Interviewer: The target is NifX from Rhodobacter capsulatus: MSRTLRLVEPAGPAPGEKPLRVAIASNDLENLDAHFGSARQIAVYEVWKTGARFVEVHQFSSATDQKGRHDELEDRIGPKLEALSGCTLVFALAVGGPSAARMVRAGMHPIKRKEPEPISAVIEQVQVMLNGTPPPFLRKVLGTWEKPDFTADFEEEEV

The starting minibinder is: SLSEEVRRDIEKHIIELAKKSTGITNIIESDNKEYIREFIRYLKERLGVDLPAEIDENNTSTVKLPPYVLLRAARIAEEDLAKIKASQ

Designer: All structures and binding effects here are computed rather than measured.

Interviewer: What does E29Q/D31M do to the binder?

Designer: The starting design has no reliable placement on the target, so the contacts of its strand residue Glu29 and loop residue Asp31 are unknown. The prediction is no better or worse. This variant cannot be placed either, and the start stays.

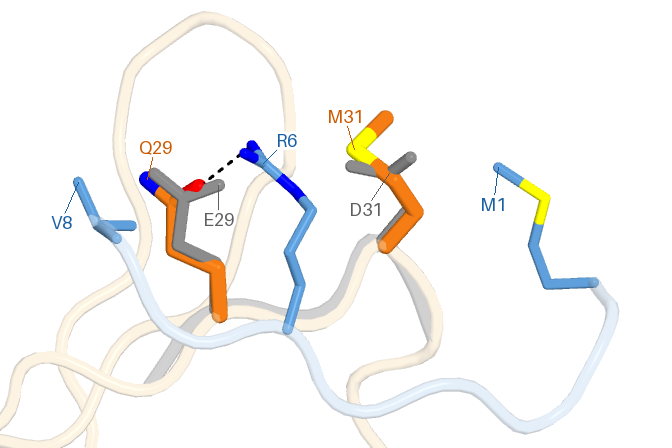
E29Q/D31M near target Met1, Arg6 and Val8 (blue), with the old binder overlaid on the new pose, old side chains gray and new ones orange. The close-ups each come from a single predicted structure, whose polar contacts are dashed; only those that persist from model to model count as bonds in the text.

Interviewer: And H13I/I24V/S30L/Y35F?

Designer: These span two helices, a loop and the strand, again without known partners. The predicted result is equally poor, with no dependable interface.

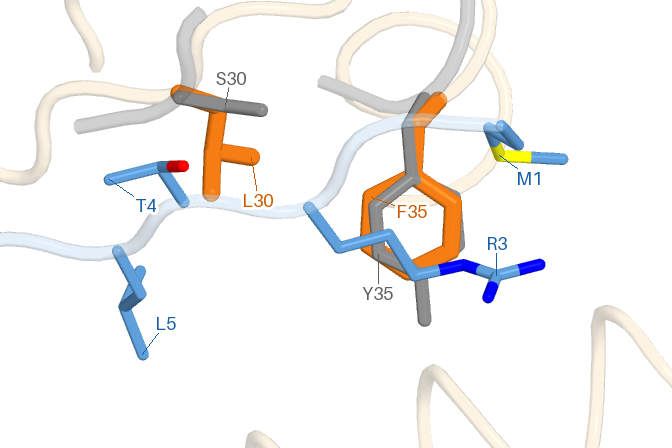
Y35F/S30L near target Met1, Arg3, Thr4 and Leu5, old binder overlaid.

Interviewer: What about S21A/P67L, in a loop and the third helix?

Designer: Neither old residue has known contacts. The pair brings a large predicted gain and becomes the best design so far. Ala21 rests against target Leu7, and Leu67 against target Phe54. Both plausibly suit these nonpolar partners, though neither can be credited alone.

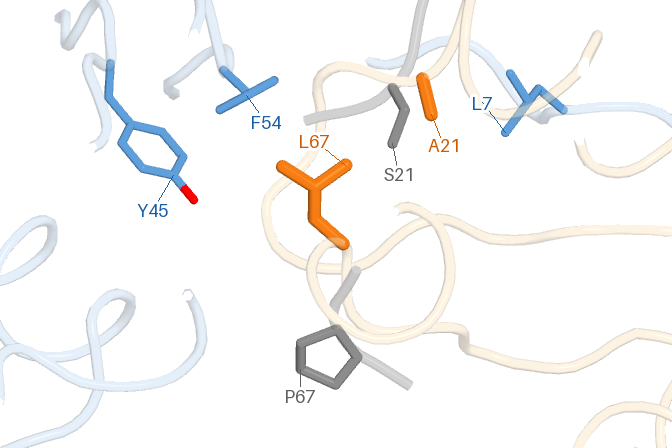
P67L/S21A with target Leu7, Tyr45 and Phe54.

Interviewer: Building on that, E5D/N26L/I27Q/R75S?

Designer: Glu5 grazes target Arg3, while Asn26, Ile27 and Arg75 meet target Leu7, Val8 and Gln41, respectively. The set is expected to hurt. Asp5 gains a salt bridge to Arg3, and positions 26 and 27 keep their partners, but lost hydrogen bonds to target Gln41 and Phe54 may matter more.

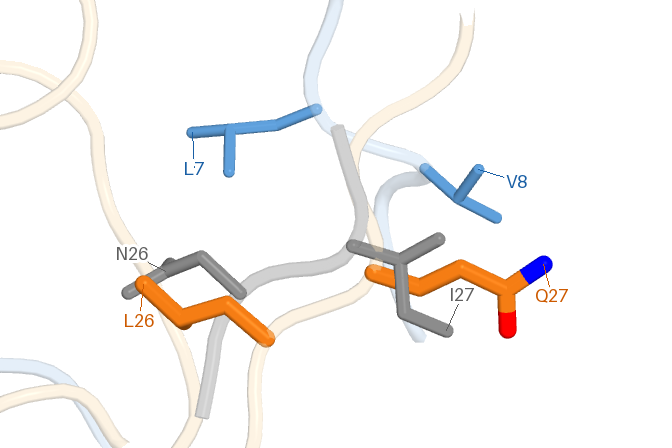
I27Q/N26L with target Leu7 and Val8.

Interviewer: How does N32K/L71D fare?

Designer: Loop residue Asn32 contacts target Met1 and Ser2, and helical Leu71 lies against target Phe54. The calculation strongly disfavors the variant, leaving no reliable placement. A charge beside that aromatic ring is one plausible cause.

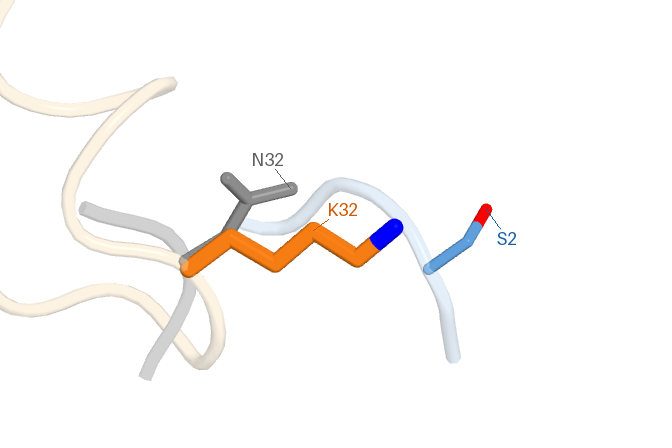
N32K near target Ser2, old binder overlaid.

Interviewer: And E5D/I27Y/I28Q/Y68W?

Designer: Besides the Glu5 and Ile27 contacts, this involves Ile28 against target Leu5 and Leu7, and Tyr68 against target Leu29 and Glu30. The predicted loss is large, and the complex too uncertain to reveal why.

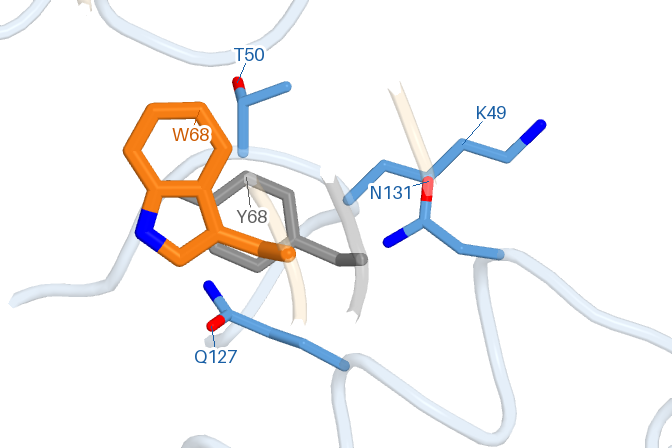
Y68W near target Lys49, Thr50, Gln127 and Asn131, old binder overlaid.

Interviewer: What of I24N/E29D/D31W/Y68N?

Designer: Ile24 touches target Ser120 and Ile123, Glu29 and Asp31 form salt bridges with target Arg6, and Tyr68 hydrogen-bonds to target Glu30. Replacing them is expected to hurt badly. No trustworthy interface remains, perhaps because packing and charge pairing suffer together.

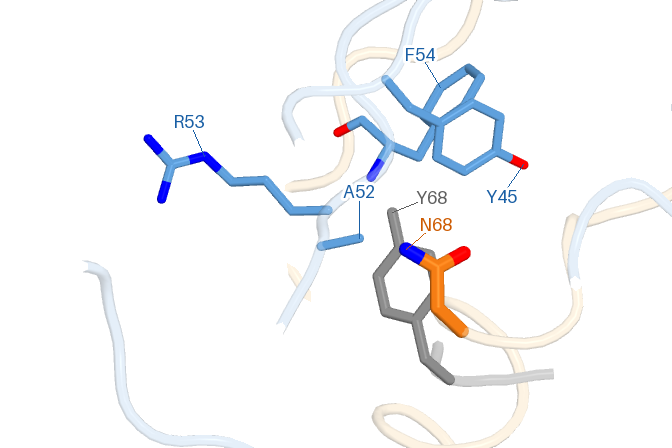
Y68N near target Tyr45, Ala52, Arg53 and Phe54, old binder overlaid.

Interviewer: What does I27Y do alone?

Designer: Ile27, in the strand, meets target Val8 through packing and backbone hydrogen bonding. Tyrosine gives a large predicted loss. Those contacts survive, but binder Ala21 leaves target Leu7, suggesting that the bulky ring shifts the fit.

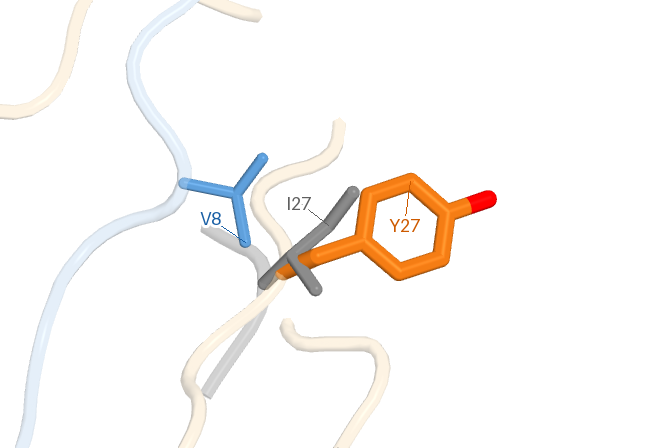
I27Y with target Val8.

Interviewer: And A21W/I28V/L67F/Y68D?

Designer: The old residues cover target Leu5, Leu7, Leu29, Glu30 and Phe54. This variant is heavily disfavored by the calculation and cannot be placed with confidence. The larger rings may crowd the interface, and Asp68 may repel Glu30.

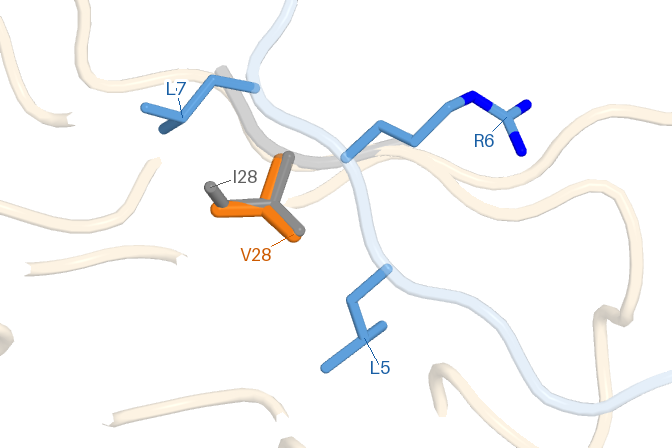
I28V near target Leu5, Arg6 and Leu7, old binder overlaid.

Interviewer: What about L17F, in the first helix?

Designer: Leu17 sits against target Leu5 and Leu7. Phenylalanine is expected to hurt. It also reaches target Arg6, but binder Ala21 loses Leu7 and binder Thr22 loses its backbone bond to target Phe54. The added bulk may displace that loop.

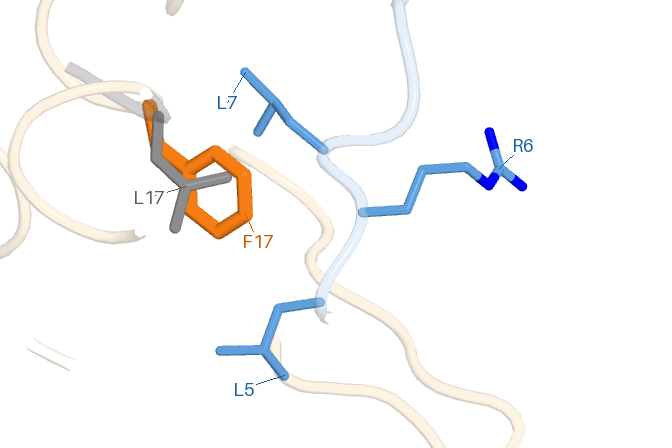
L17F with target Leu5, Arg6 and Leu7.

Interviewer: How about I28W/R72Y?

Designer: Ile28 touches the same target leucines, while Arg72, in the third helix, hydrogen-bonds to target Asp28's backbone. A large predicted loss follows, with no credible arrangement. Tryptophan may be too big, though losing the arginine could also contribute.

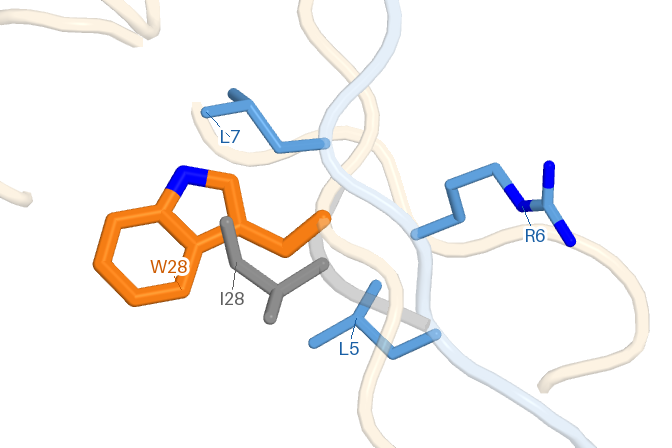
I28W with target Leu5, Arg6 and Leu7.

Interviewer: And T22W/R75T?

Designer: Thr22 leans on target Arg53 and pairs backbones with target Phe54, while Arg75 hydrogen-bonds to target Gln41. The calculation strongly disfavors this. Trp22 spreads across target residues including Pro10, Pro13 and Trp48, but Thr75 has no steady partner. Packing on target Leu7 and Leu29 also suffers, possibly outweighing the new contacts.

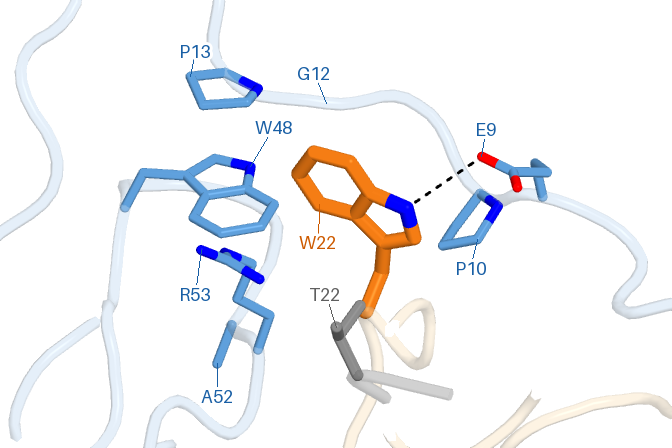
T22W with target Glu9, Pro10, Pro13, Trp48 and Arg53.

Interviewer: What does I27T do?

Designer: Ile27 is the strand partner of target Val8. Threonine is expected to help, and this becomes the best design so far. The Val8 contacts persist and binder Ile28 loses target Leu7, so contacts don't explain the gain. Threonine may suit the site by keeping strand-friendly branching while being smaller and more polar.

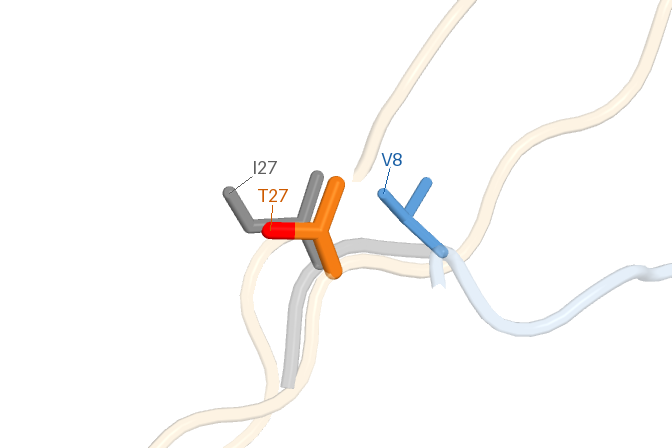
I27T with target Val8.

Interviewer: From there, D9E/H13M/L17M/T22W?

Designer: Asp9, His13 and Leu17 line the target from Arg3 to Leu7, and Thr22 meets target Arg53 and Phe54. The predicted loss is large. Glu9 has no lasting contact, Met13 drops the hydrogen bond to Arg3, and Met17 loses Leu7. Trp22 again reaches target Trp48, apparently without compensating.

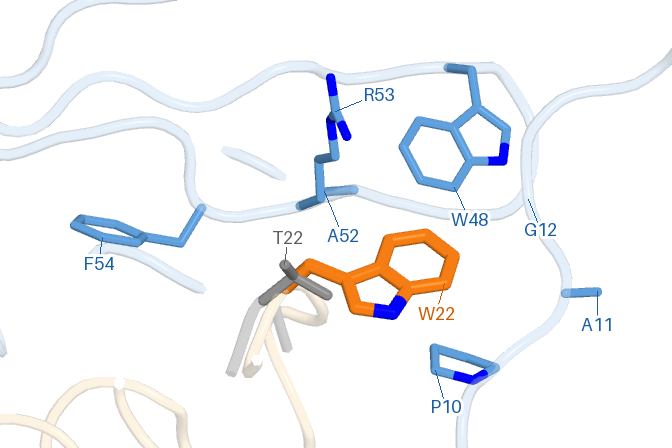
T22W with target Pro10, Trp48, Arg53 and Phe54.

Interviewer: And H13I/N26L?

Designer: His13 bonds to target Arg3's backbone and touches target Thr4 and Leu5, while Asn26 brushes target Leu7. The pair is expected to hurt greatly. Ile13 keeps only Leu5. Leu26 settles against Leu7 as binder Ala21 leaves it, hinting at an unfavorable loop shift.

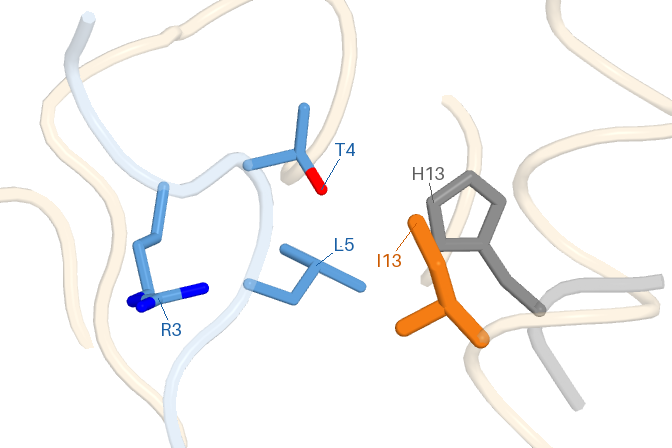
H13I with target Arg3, Thr4 and Leu5.

Interviewer: What about H13N/G23A/I24L/N26P?

Designer: His13 and Asn26 start as before, Gly23 has no steady partner, and Ile24 touches target Ser120 and Ile123. The calculation favors this variant, making it the best design so far. Asn13 keeps target Leu5, Ala23 reaches target Pro10, and Leu24 adds target Tyr45 and Ala52. Pro26 only skims target Leu7. A better-packed, stiffer loop may be responsible, but no replacement is isolated.

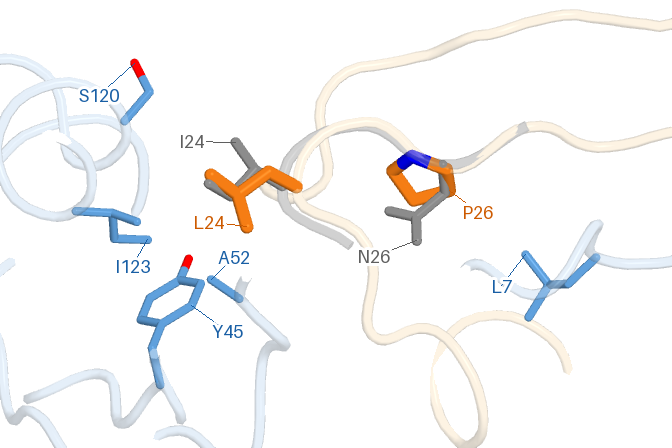
I24L/N26P with target Leu7, Tyr45, Ala52, Ser120 and Ile123.

Interviewer: On that background, T27I/E29H?

Designer: Both old residues touch target Val8, and Glu29 pairs with target Arg6 by backbone and charge. The result is a predicted loss. Ile27 keeps Val8, while His29 hydrogen-bonds to Arg6 without the salt bridge or packing. Both may contribute, since isoleucine already trails threonine at position 27.

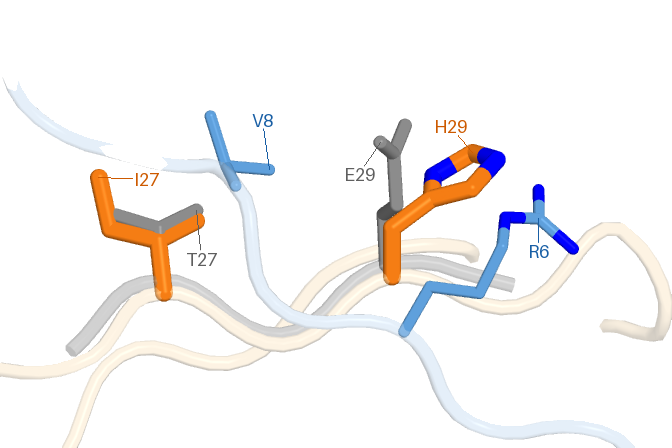
E29H/T27I with target Arg6 and Val8.

Interviewer: And T22V/S30H?

Designer: Thr22 meets target Arg53 and Phe54, and Ser30 hydrogen-bonds to target Thr4's backbone. These replacements are expected to hurt substantially. Val22 keeps the Phe54 bond but trades Arg53 for target Pro10, and His30 turns to target Ser2 and Leu5. Small hydroxyl side chains may hold the alignment better.

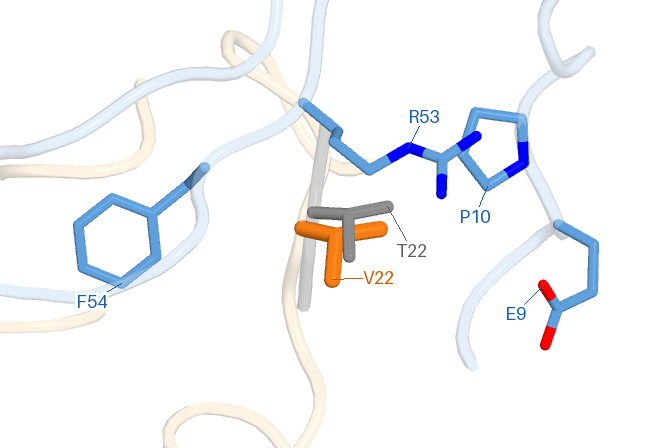
T22V with target Glu9, Pro10, Arg53 and Phe54.

Interviewer: Which design is best overall?

Designer: The one carrying H13N/S21A/G23A/I24L/N26P/I27T/P67L, a large predicted gain over the start, with a confidently modelled interface: SLSEEVRRDIEKNIIELAKKATALTPTIESDNKEYIREFIRYLKERLGVDLPAEIDENNTSTVKLPLYVLLRAARIAEEDLAKIKASQ

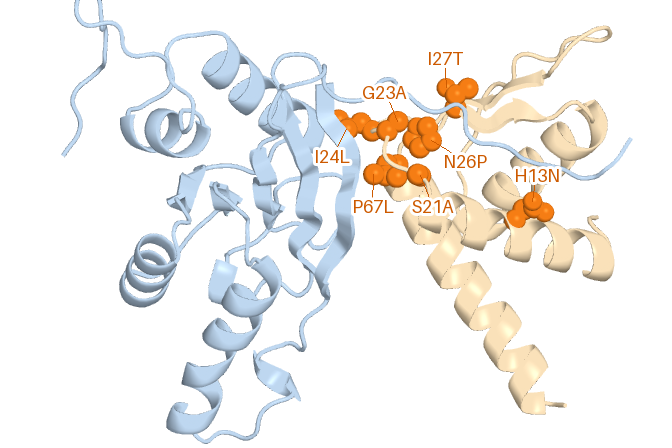
The whole final complex, target pale blue and binder pale orange, with side chains that differ from the start as orange spheres.

Interviewer: What does this target want from a binder?

Designer: The predictions favor a binder strand paired with target Arg6 and Val8, carrying threonine at 27 and serine at 30, with acidic residues at 29 and 31 facing Arg6. Binder Leu17, Ala21 and Ile28 cover target Leu5 and Leu7 with aliphatic side chains. In the binder's loop, Thr22 pairs backbones with target Phe54, while Ala23 and Leu24 add nonpolar packing. Its third helix sets Leu67 and Leu71 against Phe54, supported by Tyr68 packing and hydrogen bonds from Arg72 and Arg75.

The predictions disfavor phenylalanine at 17 and tyrosine at 27 and, less certainly because other replacements accompany them, tryptophan at 21, 22 or 28 and aspartate at 68 or 71. Extra contacts are not enough: several disfavored variants gain salt bridges to target Arg3 while losing binder Ala21's contact with target Leu7, which every favored variant has.